The target was a ricin B lectin domain-containing protein from Strongyloidea.

Target sequence: MQCKNFEWYLKNIYPEAPLPYDYKSLGAIANQGTRLCLDTMGKKDGPVGIQTCHGSGGNQAWSLTGRGEIRSDDLCLSSSSLDNLVRLERCNVASSNTKHLFKYDNENKQLIHVKTRYCVTASDGKEVVVRPCNFSPDQTWALEGYMP

Starting minibinder sequence: SILVVKLFLISLFKLLEELEKSDDPNYARKQLAIIIRWFQYKAKNTEKFLKEAYEELKENPNMSKEDLKKIIEEIIEEMEKKLKELEEEEKNQ

Modelled complex:
């Protein structure tokens, strides 16, 4: 490898460019109970959805970050005890509180919302909510690209 | 796009540097798989060699540092060819 090529890339790429570091996974987030995938539904804020898995990224490409965010580009999943809906909001708006922090329990395949300690759940009617963790198929999620 | 390919190459060069310093190739294996997947999504086009590399990384948790270095270097070589082709195409617009 030539030092000239590496130095050239550093000089010709703007320094604030988002690089995919410190991600724990990147890909679709599939629900076992519904066999549907988490989907932004094209929204920039508001309730997240689930849809037929298409495997093409876009609105169904999610990263789990080392900090506990579940991101689609600059949009983060968030929830609260007020209505228990899982919602999209910009990550910079959510960064000052714990509403956007999740843990993935790889053993039980559950996405745990840190603030409420509830699990992300696919509800009837294709809503996504947090509910007390019960290990049901509706709370079981496969994160594409997660390597324990 | 040319920018996405450049960002991919930067990510690969940084990972190669980290791998040279590390005694734990498992972190680099996982990170490489994520970088490849990121590129596949951002470029919206998947080369066969990237699909094969991704699957090899997933299926081989005990890859050596040498195996990983070889894979990273092969990807860099192929992507530098792709970048040159894209830059030549842009000149002809």

Nothing here was measured: all structures and binding outcomes are computed predictions.

The L16D/A33V variant's affinity was estimated to be close to that of the parent, meaning the best design so far, here the starting sequence. Binder position 16, in helix 1, had no lasting contact with the target as either leucine or aspartate. In helix 2, valine lay against target M147 just as alanine had. Binder I10, F13 and E80 lost touch with target Y9, at no evident cost. Neither change was kept.

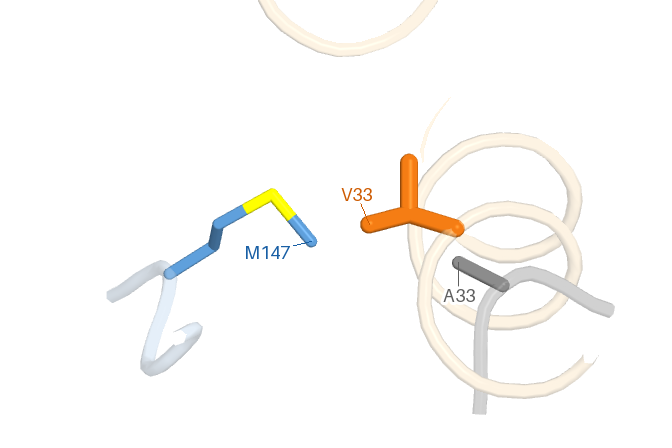
A33V beside target M147, with the old side chain gray, the new one orange and target residues blue. Throughout, dashed lines are the polar contacts of just the one model drawn; a bond that most other predictions lack is treated as absent in the text.

For I10V/E18D/R37K, the prediction was essentially no change in binding. In helix 1, the smaller V10 kept target Y9 and L19 but lost L10 and I13, while D18 gained a hydrogen bond to target Y21. In helix 2, K37 gave up arginine's salt bridge to target E144 and only grazed L26. Gains and losses may have cancelled, and the parent stayed.

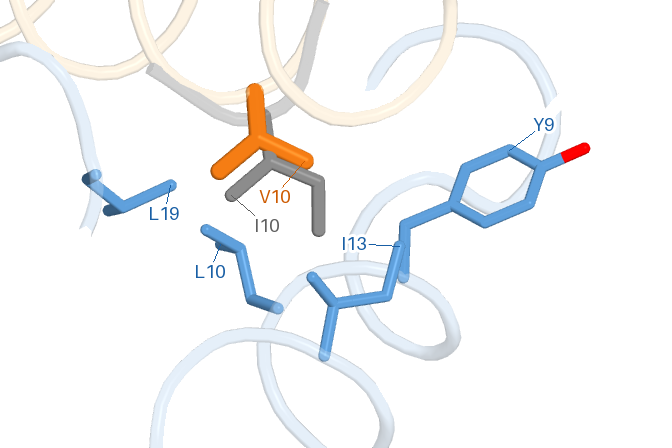
I10V with target Y9, L10, I13 and L19.

Variant K58R/E80P behaved in the model as a binder equivalent to the parent, and was set aside. Binder K58, in helix 3, had rested on target M147, whereas arginine only brushed it and G145. Proline in helix 4 removed the hydrogen bond from binder E80 to target Y9, so that bond appeared dispensable.

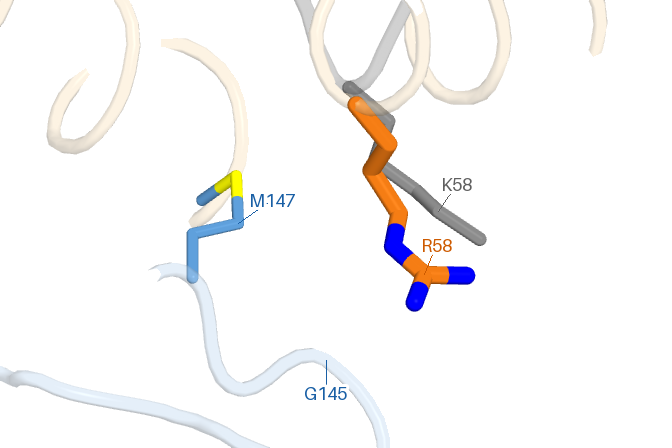
K58R with target G145 and M147.

Relative to the parent, L16M/I76Y/E80L seemed to leave predicted complex formation unaffected. Binder Y76, in helix 4, reached target M1 and F6, where isoleucine had made no regular contact, and M16 skimmed M1. L80 could not hydrogen bond to target Y9, which also lost binder I10 and F13. Contact had been redistributed without a net gain, and the changes were dropped.

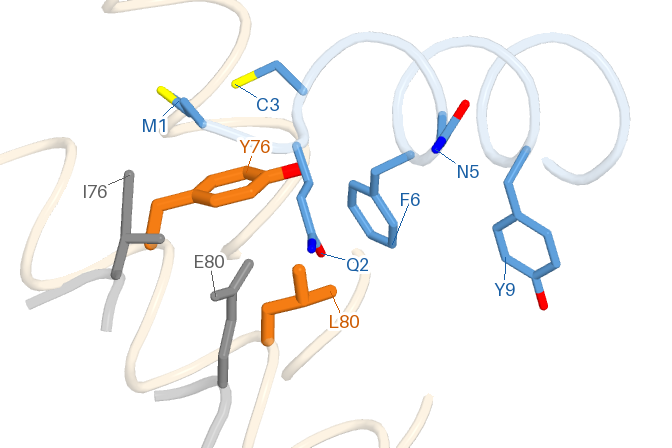
I76Y/E80L with target M1, F6, Y9 and nearby residues.

The affinity of K14L/R29W/I35V was estimated to be lower than the parent's. Binder K14, in helix 1, had lain against target Y21, while R29 and I35 in helix 2 had only grazed target M147 and P20, respectively. The variant could not be placed reliably on the target. Losing the long lysine beside an aromatic ring was one possible cause, but no change could be singled out, and none was kept.

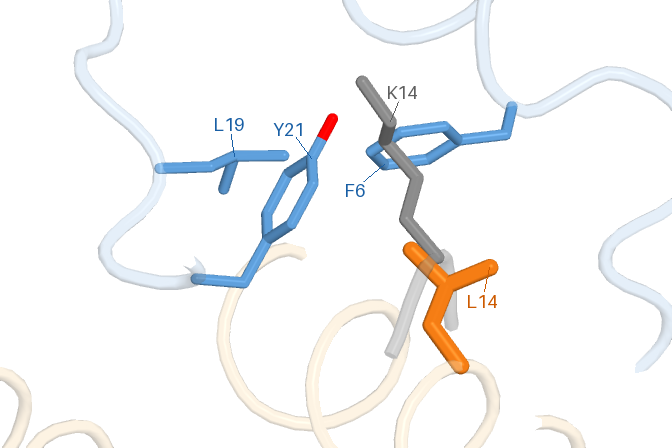
K14L with target F6, L19 and Y21.

L9F/K30L likely bound less well, according to the prediction, and was discarded. Binder L9 had contacted target Y9, and K30 had hydrogen bonded to the backbone of target M147 and P148. Leucine cannot make such side-chain bonds, and phenylalanine needs more room at position 9. With no dependable model of the complex, it remained unclear whether either mattered.

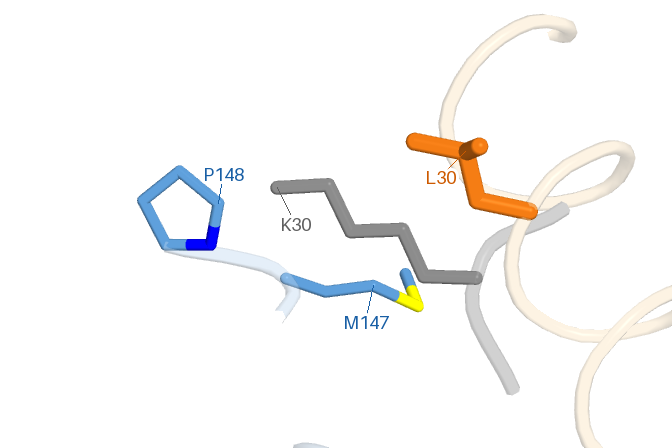
K30L with target M147 and P148.

Variant K30E/I34M/R37Y behaved computationally as an improved binder. All three changes lay in helix 2. E30 lost the backbone hydrogen bonds but stayed against target M147. M34 kept target Y23 and exchanged K24 for S25 and M147, while Y37 traded the salt bridge with target E144 for contact with L26. The binder also shifted, bringing its L3, K6 and L7 onto target F6. A flexible methionine and an aromatic ring may have suited this partly nonpolar surface, though the credit belonged to the set. This variant became the parent.

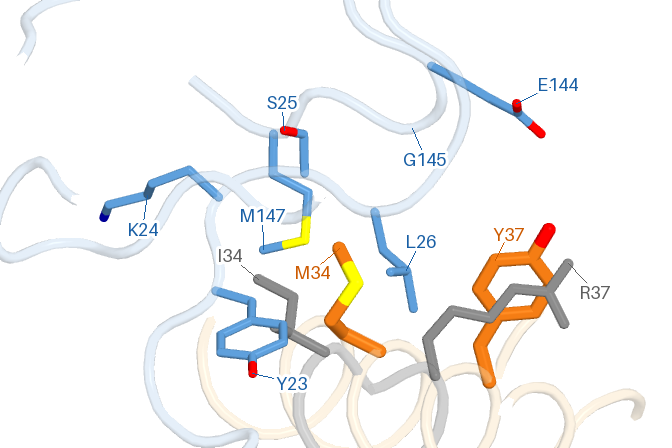
I34M/R37Y with target Y23, K24, S25, L26, E144 and M147.

Compared with the new parent, K42E/E80L was predicted to strongly disfavor complex formation, and it gave no trustworthy bound structure. Binder K42, in helix 2, had formed a salt bridge with target D73, so glutamate would have brought like charges together. E80 no longer had a regular target contact, and E80L had been tolerated earlier, making the charge reversal the likelier cause. The parent was retained.

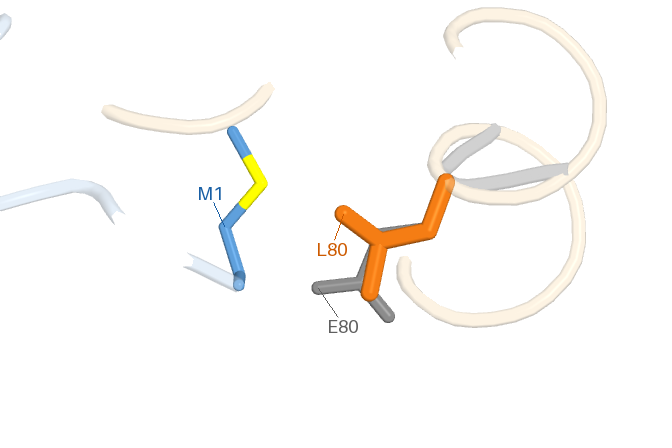
E80L near target M1, with the variant laid onto the parent's pose.

The Y37N/E80F variant's affinity was estimated to be far below the parent's, and its position on the target was uncertain. Binder Y37 had covered target L26, which a short, polar asparagine would probably do poorly. Phenylalanine at position 80 replaced a residue with no lasting target contact, but it could have contributed too. Both changes were dropped.

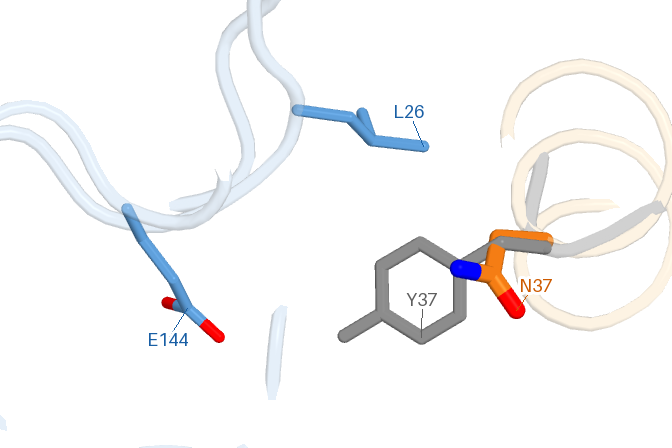
Y37N near target L26 and E144, with the variant laid onto the parent's pose.

For Y37K/E74D, the model pointed to better binding. Binder K37 kept the contact with target L26, added a hydrogen bond to its backbone and restored the salt bridge to E144. Binder Y41 also settled against L26. Lysine offers a nonpolar stem and a charged tip, which plausibly explained the gain, since position 74 in helix 4 stayed clear of the target. K37 had lacked these bonds in I10V/E18D/R37K, so its value apparently depended on the surrounding residues and pose. Both changes passed into the next parent.

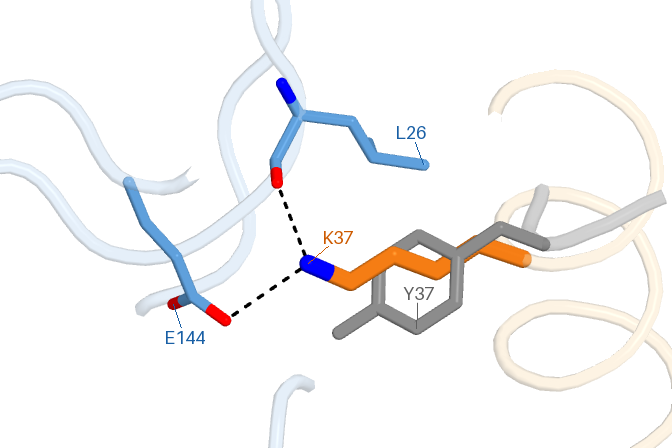
Y37K with target L26 and E144.

Variant L15I/Y41G behaved in the model as a severely compromised binder, with no reliable placement, and was rejected. Binder L15 had rested on target Y21, and Y41 on target L26, G57 and A61. Glycine removed that side chain entirely and tends to destabilize helices. It was the more obvious suspect, although isoleucine's different branching might also have disturbed the fit at Y21.

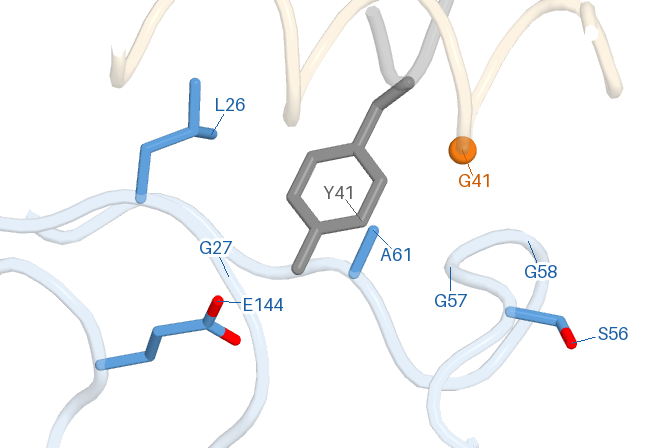
Y41G with target L26, G57, A61 and nearby residues.

Relative to the parent, L7M/K14R appeared to disfavor the modelled complex. In helix 1, M7 kept target F6, P18 and L19 but exchanged L10 for A17. Binder K14 had lain along target L19 and Y21, whereas arginine lost Y21 and scarcely reached L19. The charge was preserved, which suggested that the fit of the side chain mattered, though M7 may have shared the blame. Neither change was kept.

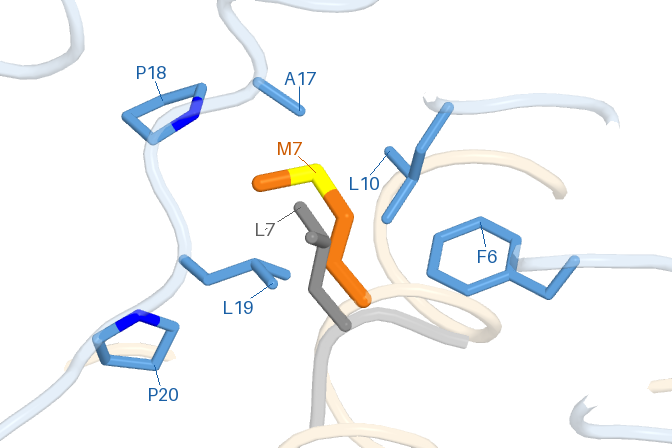
L7M with target F6, L10, A17, P18, L19 and P20.

The affinity of I10V/Q31K/Y41M was estimated to exceed the parent's. V10 kept target F6 and L19, leaving C3 and E7 for L10. In helix 2, Q31 had hydrogen bonded to the backbone of target D22 and Y23; K31 bonded to that of Y21 and Y23 and also lay against M147. M41 retained only target L26, so the tyrosine ring was evidently not essential. Binder S11 gained a hydrogen bond to the backbone of target Y21, and binder L7 moved from F6 and L19 to A17. A closer fit around Y21 may have driven the gain, but no change was tested alone. All three were carried forward.

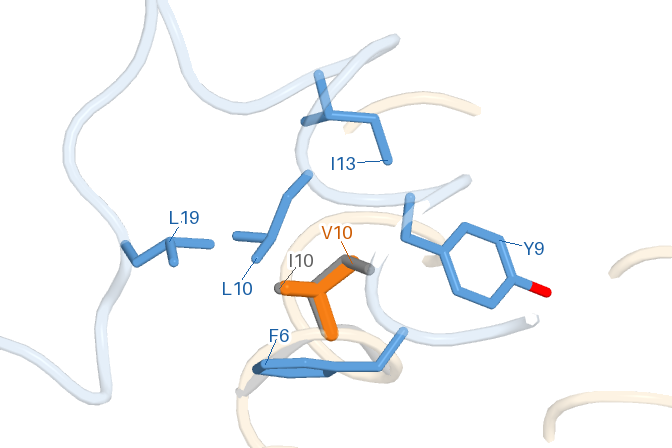
I10V with target F6, Y9, L10, I13 and L19, with the old binder laid onto the new pose.

L7F/V10I/K31H was predicted to bind much more weakly and was discarded. Binder F7 spread from target A17 onto F6, Y14, P18 and L19, but I10 held only F6, losing L10 and L19. H31 kept the backbone hydrogen bond to target Y21 and lost the one to Y23. Binder Y27 and I35 also lost their links to target P148 and Y21, respectively. Added bulk in helix 1 may have unseated the binder, so a broader contact at one position was no guarantee of improvement.

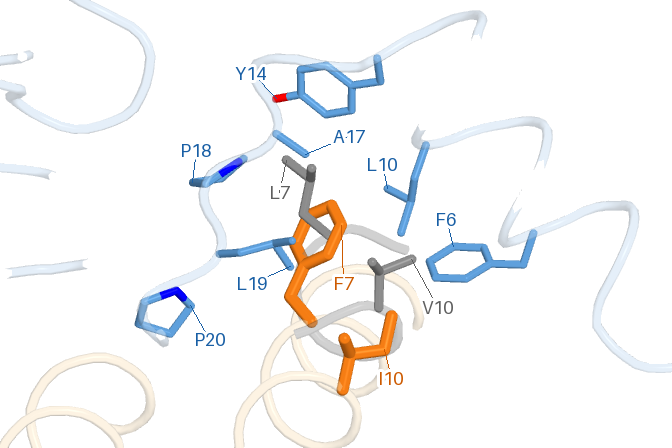
L7F/V10I with target F6, L10, Y14, A17, P18, L19 and P20.

Variant V10A/E18A/E30D behaved computationally much like the parent, which stayed in place. Binder A10 touched only target L19, position 18 still grazed target Y21, and D30 met target M147 as glutamate had. These positions seemed to tolerate shorter side chains.

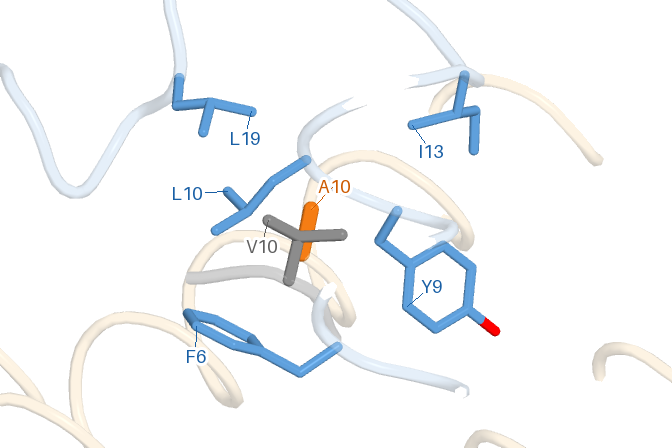
V10A with target F6, Y9, L10, I13 and L19.

Relative to the parent, F13E/E30K left predicted complex formation about the same and was not adopted. Binder F13 had touched target Q2, and glutamate touched M1 instead. K30 stayed on target M147 without regaining its original hydrogen bonds, suggesting that charge mattered little there. Binder L7 returned from target A17 to F6 and L19, while K31 lost its bond to target Y21.

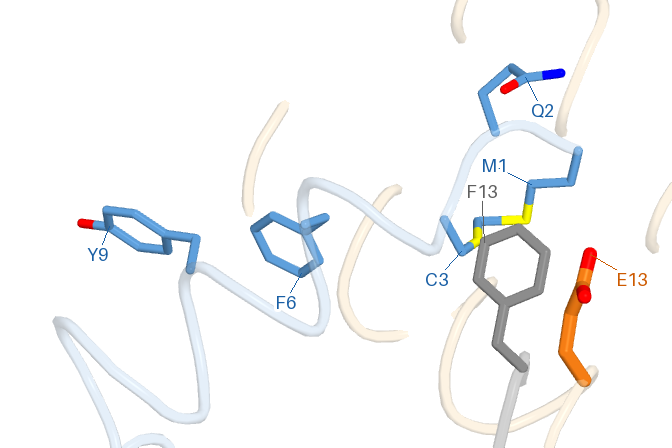
F13E with target M1, Q2, C3, F6 and Y9.

The K6F/S11L/K14L variant's affinity was estimated to be far lower than the parent's. Binder F6 made firmer contact with target Y9 than lysine had. L11 still lay against target P20 and Y21 but lacked serine's hydrogen bond to the Y21 backbone, and L14 lost both L19 and Y21. Binder L7, V10 and L15 lost contacts as well. Making helix 1 more hydrophobic had apparently cost it a specific fit, and the changes were rejected.

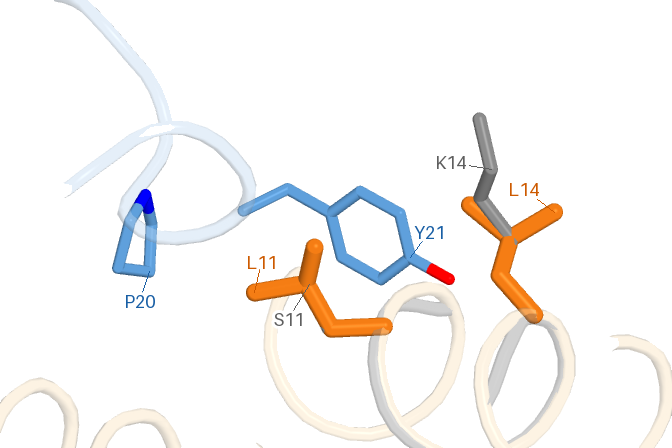
K14L/S11L with target P20 and Y21, with the old binder laid onto the new pose.

The best design overall was the I10V/Q31K/Y41M variant, which differed from the start by I10V/K30E/Q31K/I34M/R37K/Y41M/E74D. It was predicted to bind far better than the starting design, with a confidently modelled interface.

Final sequence: SILVVKLFLVSLFKLLEELEKSDDPNYAREKLAMIIKWFQMKAKNTEKFLKEAYEELKENPNMSKEDLKKIIEDIIEEMEKKLKELEEEEKNQ

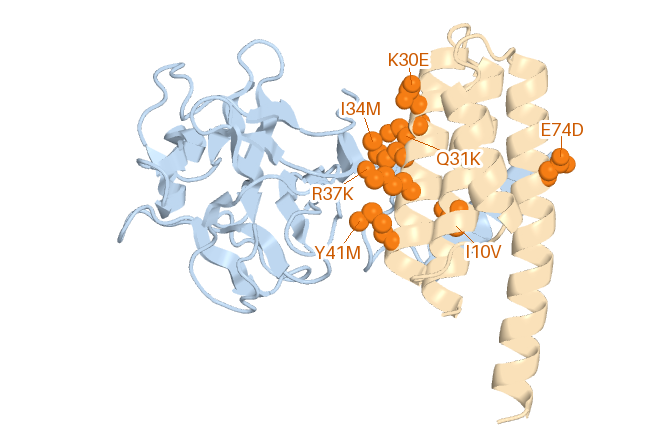
The final complex, with the target pale blue, the binder pale orange and side chains that differ from the start as orange spheres.

The predictions favored an interface carried by binder helices 1 and 2. In helix 1, they favored leucine at 7 and a compact nonpolar residue at 10, facing the patch around target F6, L10, A17 and L19. Around target Y21, they favored serine at 11 for its backbone hydrogen bond, lysine at 14, leucine at 15 and, from helix 2, isoleucine at 35.

Elsewhere in helix 2, the preferred side chains were long and flexible: lysine at 31 for the backbone of target Y21 and Y23, methionine at 34 across Y23, S25, L26 and M147, and methionine at 41 on L26. Lysines at 37 and 42 paired with target E144 and D73. Binder Y27 and W38, never varied, added aromatic contacts with target M147 and with P20 and Y23, respectively. Positions 13, 18 and 30 appeared more forgiving.

The predictions argued against replacing binder L7, S11 or K14, putting an acid opposite target D73, or using asparagine at 37 or glycine at 41. Each of these was tried alongside other changes, so the cautions remained inferences.